# Shaping an antibody against a bacterial DUF4177 protein

The surface this antibody Fv covers is a helix and the strands beside it, on a bacterial DUF4177 domain-containing protein. The sequence shown may be only one domain of that protein.

Target: MNRSLGYLGYLDPPLREPVQPPIVYVRDELVWAYKQLARNLAKEDAPTEAELNALGADGWELTAIFTDSPFVYFYFKRLADSDGN

Starting design: VH: QVQLVESGPALVKPTQTLTLTCSFSGFSFETDGGMASWIRQPPGKALEWLALIAYNDMKYYSSSLKTRLTISKDTSKSQVVLTMTNMDPVDTATYYCARVRFDFEAIAYYFDLWGRGTLVTVSS VL: QPVLTQPPSASGTPGQRVTISCSGSSSKNAFGGASWYQQVPGTAPKLLIYGNNKRPSGVPDRFSGSKSATSASLAISGLQSEDEADYYCAAAYLNDTIILVFGGGTKLTVL

Predicted complex (target, then binder):
């Protein structure tokens, strides 16, 4: 029986966690792909909610709108891979 | 060379579950446009869309069949899988897998590459 | 349930121009851009036109497409005997979800 002298004020040392190096997440450079949707409001409508949701389903986030009447320009971005896609 | 190949052909009894695998080669799901769809065509009849697995694994299903369909992908095997439960003789058809692309300007999905198709026969 | 309607058949003689229509239901802008497919009997469909009017590489320029608000059209000029096939339109119906829809198909006969 190995009870012997643990009671002499010695404590089993706490279980040491192994020292782990910092976790370095190497991320490829963030590259944004951009696309423009131009609409002539004299001849066509702005995108509907359903159309925007279809663009969103393909990963495109609306980031800016620029108006130069009768034209409206919608700017979208999406994360690209390292090849800019 | 880019190719899609469906598993099969298959003979399935009524009420059984169909599982179809589409194997991709010559391209990767990790690229933009790595979307896939299943379409079927009963003998002598029109094409019928079944399911789409889209960007970021978003999944879409035919409204009439959605309770019976599951689409998934296995990136490690370059495969897309369709599961269809409770098969019936009316489900007898050629089943196609297709690569899907998105056209930003037209807000449109289209099937730019098709497999050769696989016959699925459902009979008792 | 969204529907794309095509004429069940069309015909022409060699050299003619033939058009095939594809009509959606009544809602303006309910469908996204159209695509068109050729299916020779016993084979898989092949993409002819995407994004209403764009031609993939390898498709002859005698195939063209157009779209109005609720209707799309495929035109085949200089009709050839090998154009005898089934033709399908397709588009996404855009609502709370995305539903892809094929037309019923048009059998083109070259006389």
């Amino acid at each position: 029986m190995n009870r012997s002298l643990g009671y002499l004020g010695y404590l089993d040392p706490p279980l040491r966690e192994p020292v782990q190096p910092p976790i370095v997440y190497v991320r490829d450079e963030l590259v944004w792909a951009y696309k423009q949707l131009a609409r002539n409001l004299a001849k066509e409508d702005a995108p509907t909610e359903a159309e925007l949701n279809a663009l969103g389903a393909d990963g495109w986030e609306l980031t800016a709108i620029f108006t130069d009447s009768p034209f409206v320009y919608f700017y979208f971005k999406r994360l690209a891979d390292s090849d800019g896609n | 060379q880019v190719q899609l190949v469906e598993s099969g052909p298959a003979l399935v009894k009524p009420t059984q579950t169909l599982t179809l695998t589409c194997s991709f080669s010559g391209f990767s799901f990790e690229t933009d446009g790595g979307m896939a769809s299943w379409i079927r065509q009963p003998p002598g009849k029109a094409l019928e869309w079944l399911a789409l697995i889209a960007y970021n694994d978003m999944k879409y299903y035919s409204s009439s069949l959605k309770t019976r369909l599951t689409i998934s992908k296995d990136t490690s095997k370059s495969q897309v899988v369709l599961t269809m439960t409770n098969m019936d003789p009316v489900d007898t058809a050629t089943y196609y897998c297709a690569r899907v692309r998105f056209d930003f300007e037209a807000i449109a999905y289209y099937f730019d590459l098709w497999g050769r198709g696989t016959l699925v026969t459902v009979s008792s | 349930q969204p529907v794309l309607t095509q004429p069940p058949s069309a015909s022409g003689t060699p050299g003619q121009r033939v058009t095939i229509s594809c009509s959606g239901s009544s809602s303006k802008n309910a469908f996204g851009g159209a695509s068109w497919y050729q299916q020779v009997p016993g084979t898989a469909p092949k993409l002819l036109i995407y994004g209403n009017n764009k031609r993939p590489s390898g498709v002859p320029d005698r195939f063209s497409g157009s779209k109005s608000a609720t209707s799309a059209s495929l035109a085949i000029s200089g009709l050839q005997s090998e154009d005898e096939a089934d033709y399908y339109c397709a588009a996404a119906y855009l609502n709370d979800t995305i539903i892809l829809v094929f037309g019923g198909g048009t059998k083109l006969t070259v006389l």

HC and LC mark the binder's heavy and light chains, and numbering runs sequentially along each chain. All structures and binding changes here come from computation, and none has been checked by experiment.

At the start, HC Phe102, Phe104 and Ile107 gather around target Leu55 on the helix, while LC Leu94 and Ile98 lie near target Ala54. Each trial makes one or more replacements in the template, the best design so far, and is compared with it.

## The heavy-chain loops along the helix

Q: What does HC F102W do in CDR-H3?

A: It is predicted to weaken binding greatly. Phe102 rests against target Leu55 and Asp58, but with tryptophan the complex cannot be modelled reliably, so the new contacts are unknown. The larger double ring may not fit against the helix. The template keeps Phe102.

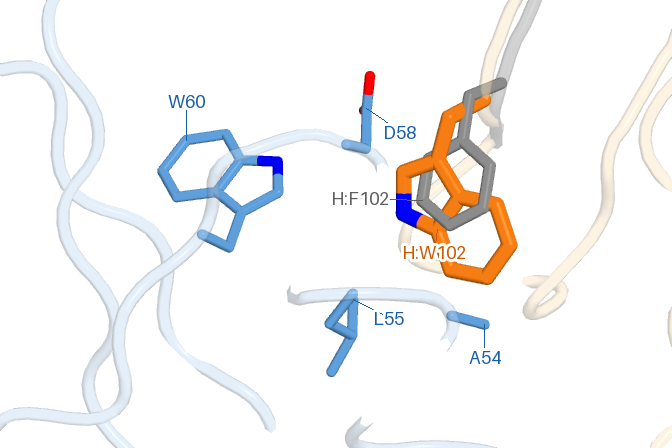
HC F102W near target Ala54, Leu55, Asp58 and Trp60, with the old side chain gray, the new one orange and target residues blue. Here and below, any dashes link polar atoms that lie close in one sampled model; only those that persist from model to model count as bonds in the text.

Q: How does HC Y55F fare in CDR-H2?

A: Predicted binding is essentially unchanged. Tyr55 touches target Asp58, Gly59 and Arg78, and phenylalanine retains the first two. The hydroxyl and the Arg78 contact therefore seem to contribute little. Tyr55 stays.

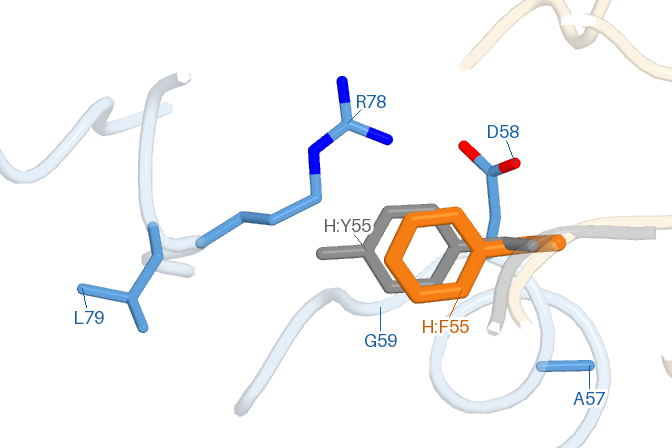
HC Y55F beside target Asp58, Gly59 and Arg78.

Q: What happens when HC F102W and HC F104Y are combined in CDR-H3?

A: The predicted effect is strongly negative. In the template, Phe104 sits among target Lys35, Leu37, Leu55, Trp60 and Phe76, a largely hydrophobic patch next to the Phe102 site. The double variant yields no trustworthy arrangement. A hydroxyl could be costly to bury here, but F102W alone already causes a large loss, so the tyrosine cannot be judged. Neither replacement is kept.

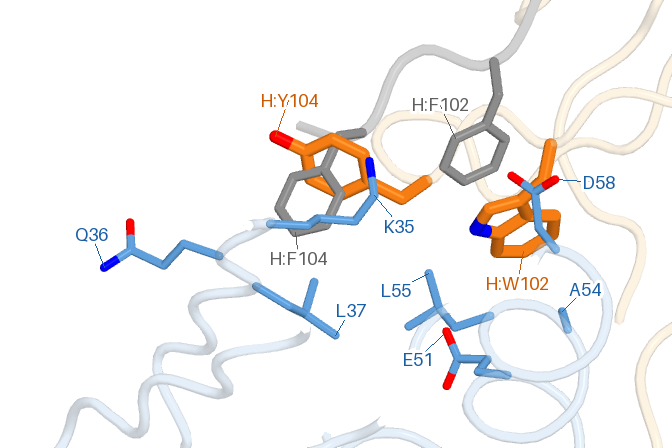
HC F102W and F104Y with target Lys35, Leu37, Leu55 and Asp58.

Q: What follows from HC I107T, further along CDR-H3?

A: The modelled interface deteriorates sharply. Ile107 lies against target Glu51 and Leu55, whereas the threonine variant cannot be placed on the target with confidence. Threonine is smaller and more polar, which suggests that this part of the helix needs a sizeable hydrophobic partner. Ile107 remains.

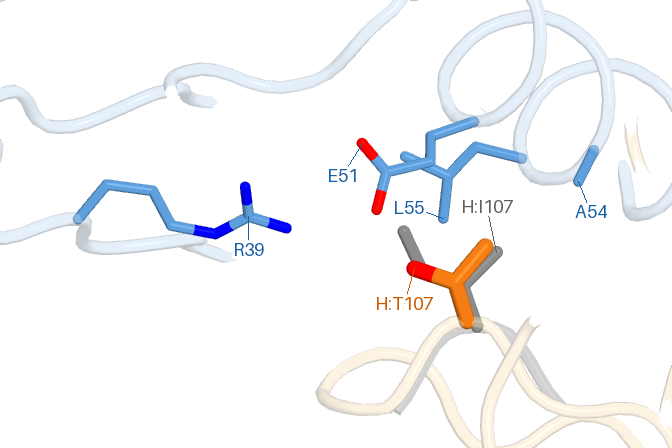
HC I107T near target Glu51 and Leu55.

## CDR-H1 and CDR-L3

Q: What is the effect of HC G33R in CDR-H1?

A: It is predicted to boost binding greatly. Gly33 has no lasting contact with the target. Arginine reaches out to form a salt bridge with target Asp81 and hydrogen bonds to the backbone of target Leu79 and Asn85, and it also leans on target Arg78.

These bonds apparently outweigh the drawbacks: the two arginines share a positive charge, HC Asp32 now approaches the similarly negative target Asp83, and HC Tyr55 loses its packing against the target. This design becomes the template.

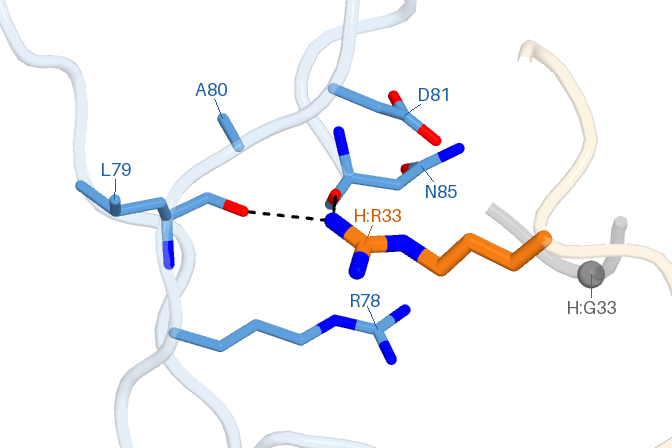
HC G33R with target Arg78, Leu79, Asp81 and Asn85.

Q: What does HC R33T do at the same position?

A: This replacement is predicted to diminish binding. The salt bridge and backbone hydrogen bonds disappear, probably because threonine is uncharged and too short to reach. HC Tyr55 recovers its earlier contacts and the like-charge pairs are gone, but that does not make up the loss. Arg33 is retained.

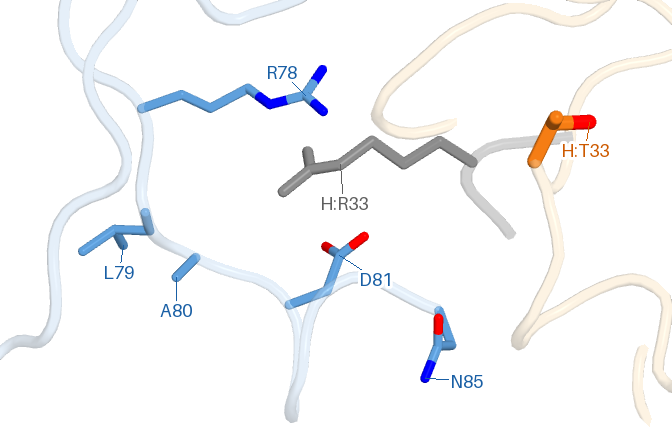
HC R33T with target Arg78, Leu79, Asp81 and Asn85.

Q: How do HC M35K in CDR-H1 and LC N95G in CDR-L3 perform together?

A: The modelled interface improves. HC Met35 has no consistent target partner, while lysine forms a salt bridge with target Asp58 at the end of the helix. LC position 95 only grazes target Ala50, before and after. Elsewhere, HC Phe104 adds a contact with target Gln36, and LC Leu94 leaves target Ala54.

The new charge pair is a plausible explanation, but neither replacement is tried alone, so the credit cannot be assigned. Both enter the template.

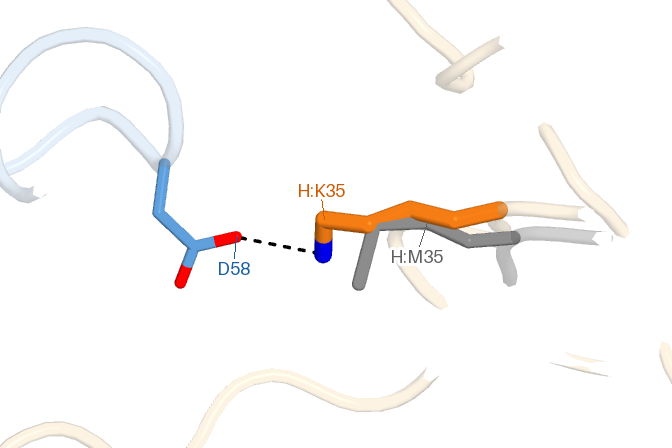
HC M35K and target Asp58.

Q: What does LC D96T do in CDR-L3?

A: It makes no appreciable difference to predicted binding. Neither aspartate nor threonine holds a contact with the target, so the charge here appears unimportant. The template keeps Asp96.

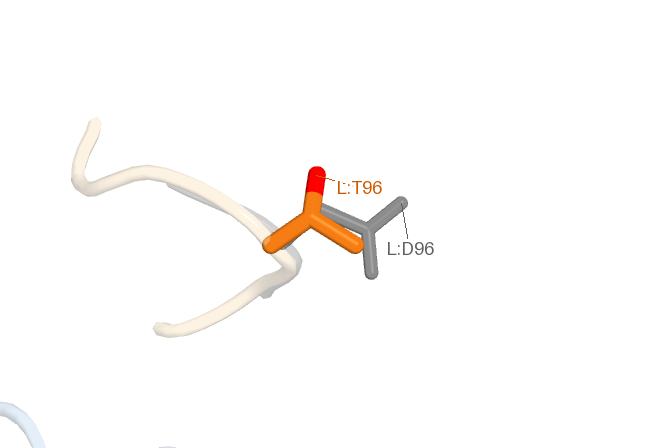
LC D96T, with no target residue near enough to be drawn.

## The heavy-chain loops around target Asp58

Q: What comes of pairing HC D32Y in CDR-H1 with HC F102S in CDR-H3?

A: Together they are predicted to weaken binding severely. Tyr32 removes the negative charge near target Asp83 but finds no contact of its own. Ser102 makes a hydrogen bond to target Asp58, giving up the phenylalanine's packing against target Ala54, Leu55 and Asp58.

One hydrogen bond is probably poor compensation for a ring covering the helix, although the trial does not separate the two replacements. Both are discarded.

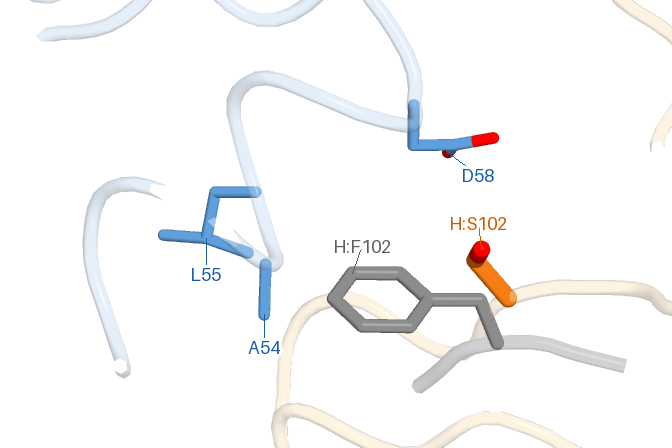
HC F102S with target Ala54, Leu55 and Asp58.

Q: How does HC Y109F affect the interface from CDR-H3?

A: It is predicted to strengthen binding. Tyr109 merely brushes target Ala54 and Ala57, whereas phenylalanine settles against both. Alanine side chains offer a hydroxyl no partner, so removing it may let the ring sit closer.

The surroundings adjust too. HC Lys35 adds packing with target Asp58, HC Ala54 meets target Ala57, and HC Asn56 moves its hydrogen bond from the backbone of target Ala57 to that of Gly56. HC Ile107 loses its contact with target Leu55. Phe109 joins the template.

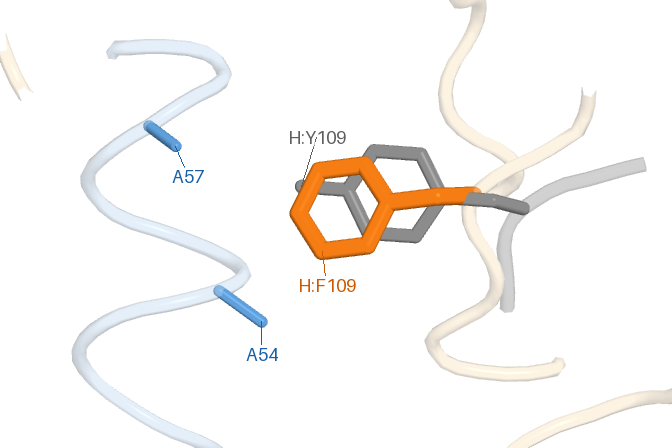
HC Y109F beside target Ala54 and Ala57.

Q: What does HC Y55R do in CDR-H2?

A: Its predicted effect is negative. In this template, Tyr55 only skims target Ala57, Asp58 and Gly59. Arginine holds none of these contacts and forms no salt bridge, despite the nearby aspartate. HC Asn56 also loses its hydrogen bond to target Gly56, suggesting that the ring helps position the loop. Tyr55 stays.

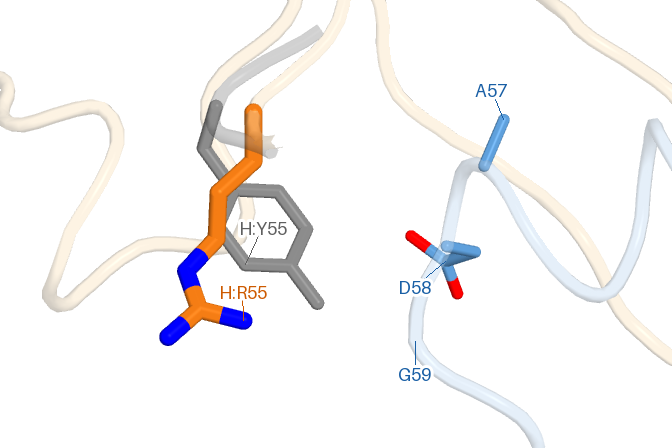
HC Y55R near target Ala57, Asp58 and Gly59.

## The start of the helix

Q: How does HC I107L fare in CDR-H3?

A: Predicted binding holds about level. Ile107 now contacts only target Glu51. Leucine keeps that contact and adds target Leu55, while HC Phe104 loses target Leu37. Taken with the threonine trial, this suggests that hydrophobic bulk matters more than exact branching. The template keeps Ile107.

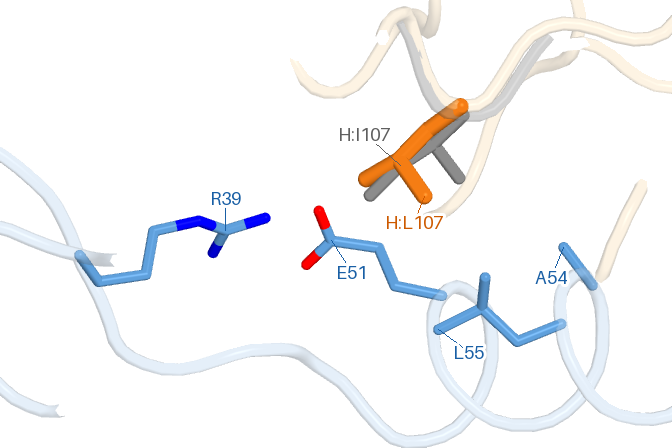
HC I107L with target Glu51 and Leu55.

Q: What is the result of LC G95A in CDR-L3?

A: The modelled interface is about as good as before. Glycine lightly touches target Ala50, and alanine makes similarly faint contact with target Thr48 and Ala50. LC Leu94 also gains packing with target Ala50, without a clear benefit. This edge seems to tolerate either small residue, and Gly95 remains.

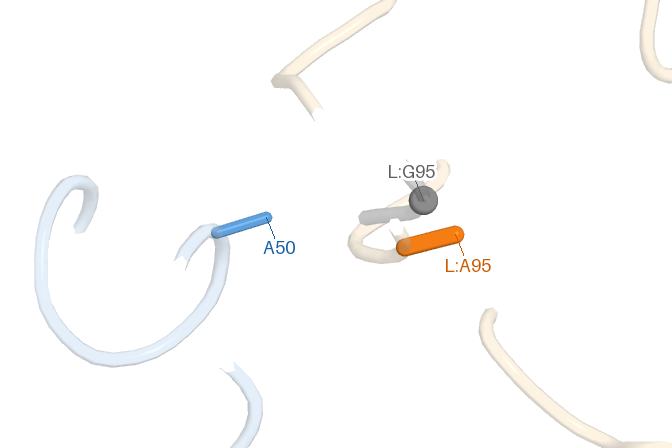
LC G95A near target Ala50.

## The end of the helix and the region beyond

Q: What happens with HC Y55V in CDR-H2?

A: The modelled interface deteriorates. Valine fits more closely against target Ala57 and Asp58 than tyrosine does, but its neighbours suffer. HC Asn56 loses its hydrogen bond to target Gly56, and both HC Met58 and HC Phe109 lose contact with target Ala57.

Phenylalanine is tolerated in an earlier template, while arginine and valine both fare worse in this one, so an aromatic ring may support the surrounding contacts. Tyr55 is kept.

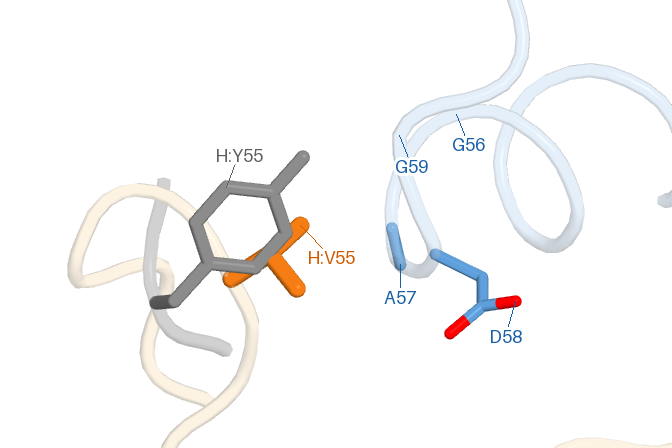
HC Y55V with target Gly56, Ala57, Asp58 and Gly59.

Q: What does HC R33G do in CDR-H1?

A: It is predicted to diminish binding greatly. Glycine only grazes target Asp58, and the arginine's contacts with target Arg78, Leu79, Asp81 and Asn85 all vanish. HC Lys35 also loses its packing with target Asp58, though HC Tyr55 gains some with target Gly59. The other retained replacements evidently cannot stand in for Arg33, which stays.

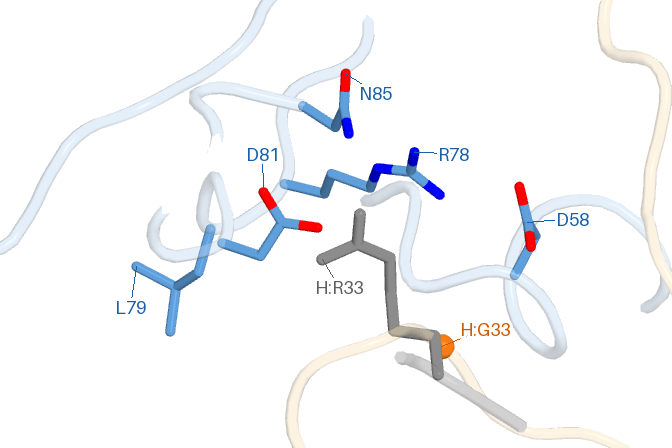
HC R33G with target Asp58, Arg78, Leu79, Asp81 and Asn85.

## What the target asks of a binder

The best design carries HC G33R, M35K and Y109F, together with LC N95G. It is predicted to bind far better than the starting design, and its interface is modelled with confidence.

Final design: VH: QVQLVESGPALVKPTQTLTLTCSFSGFSFETDRGKASWIRQPPGKALEWLALIAYNDMKYYSSSLKTRLTISKDTSKSQVVLTMTNMDPVDTATYYCARVRFDFEAIAFYFDLWGRGTLVTVSS VL: QPVLTQPPSASGTPGQRVTISCSGSSSKNAFGGASWYQQVPGTAPKLLIYGNNKRPSGVPDRFSGSKSATSASLAISGLQSEDEADYYCAAAYLGDTIILVFGGGTKLTVL

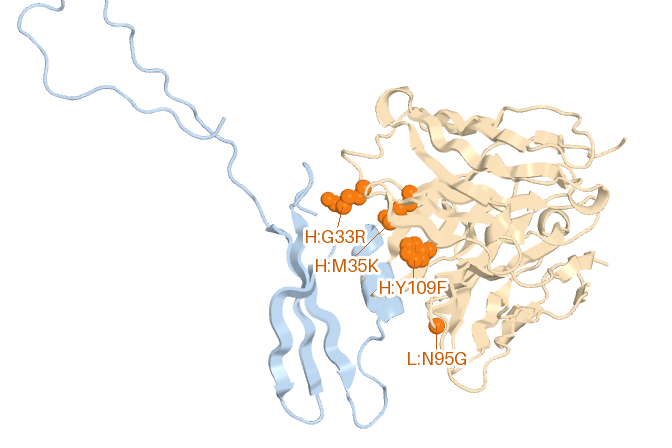
The whole final complex, with the target pale blue, the binder pale orange and side chains that differ from the start as orange spheres.

The predictions favor a hydrophobic CDR-H3 over the helix. HC Phe102 covers target Ala54, Leu55 and Asp58, HC Phe109 meets target Ala54 and Ala57, and HC position 107 takes isoleucine or leucine. HC Phe104 fills the patch around target Leu37, Leu55, Trp60 and Phe76, though it is never varied alone.

Beside this core, they favor positive charges that reach acidic partners. HC Arg33, bonded to target Asp81 and the nearby backbone, has the strongest support. HC Lys35 pairs with target Asp58, but its benefit is seen only together with LC Gly95. An aromatic ring suits HC position 55, while LC positions 95 and 96 tolerate the modest changes tried.

The predictions argue against tryptophan at HC 102 and probably serine too, threonine at HC 107, arginine or valine at HC 55, and glycine or threonine at HC 33.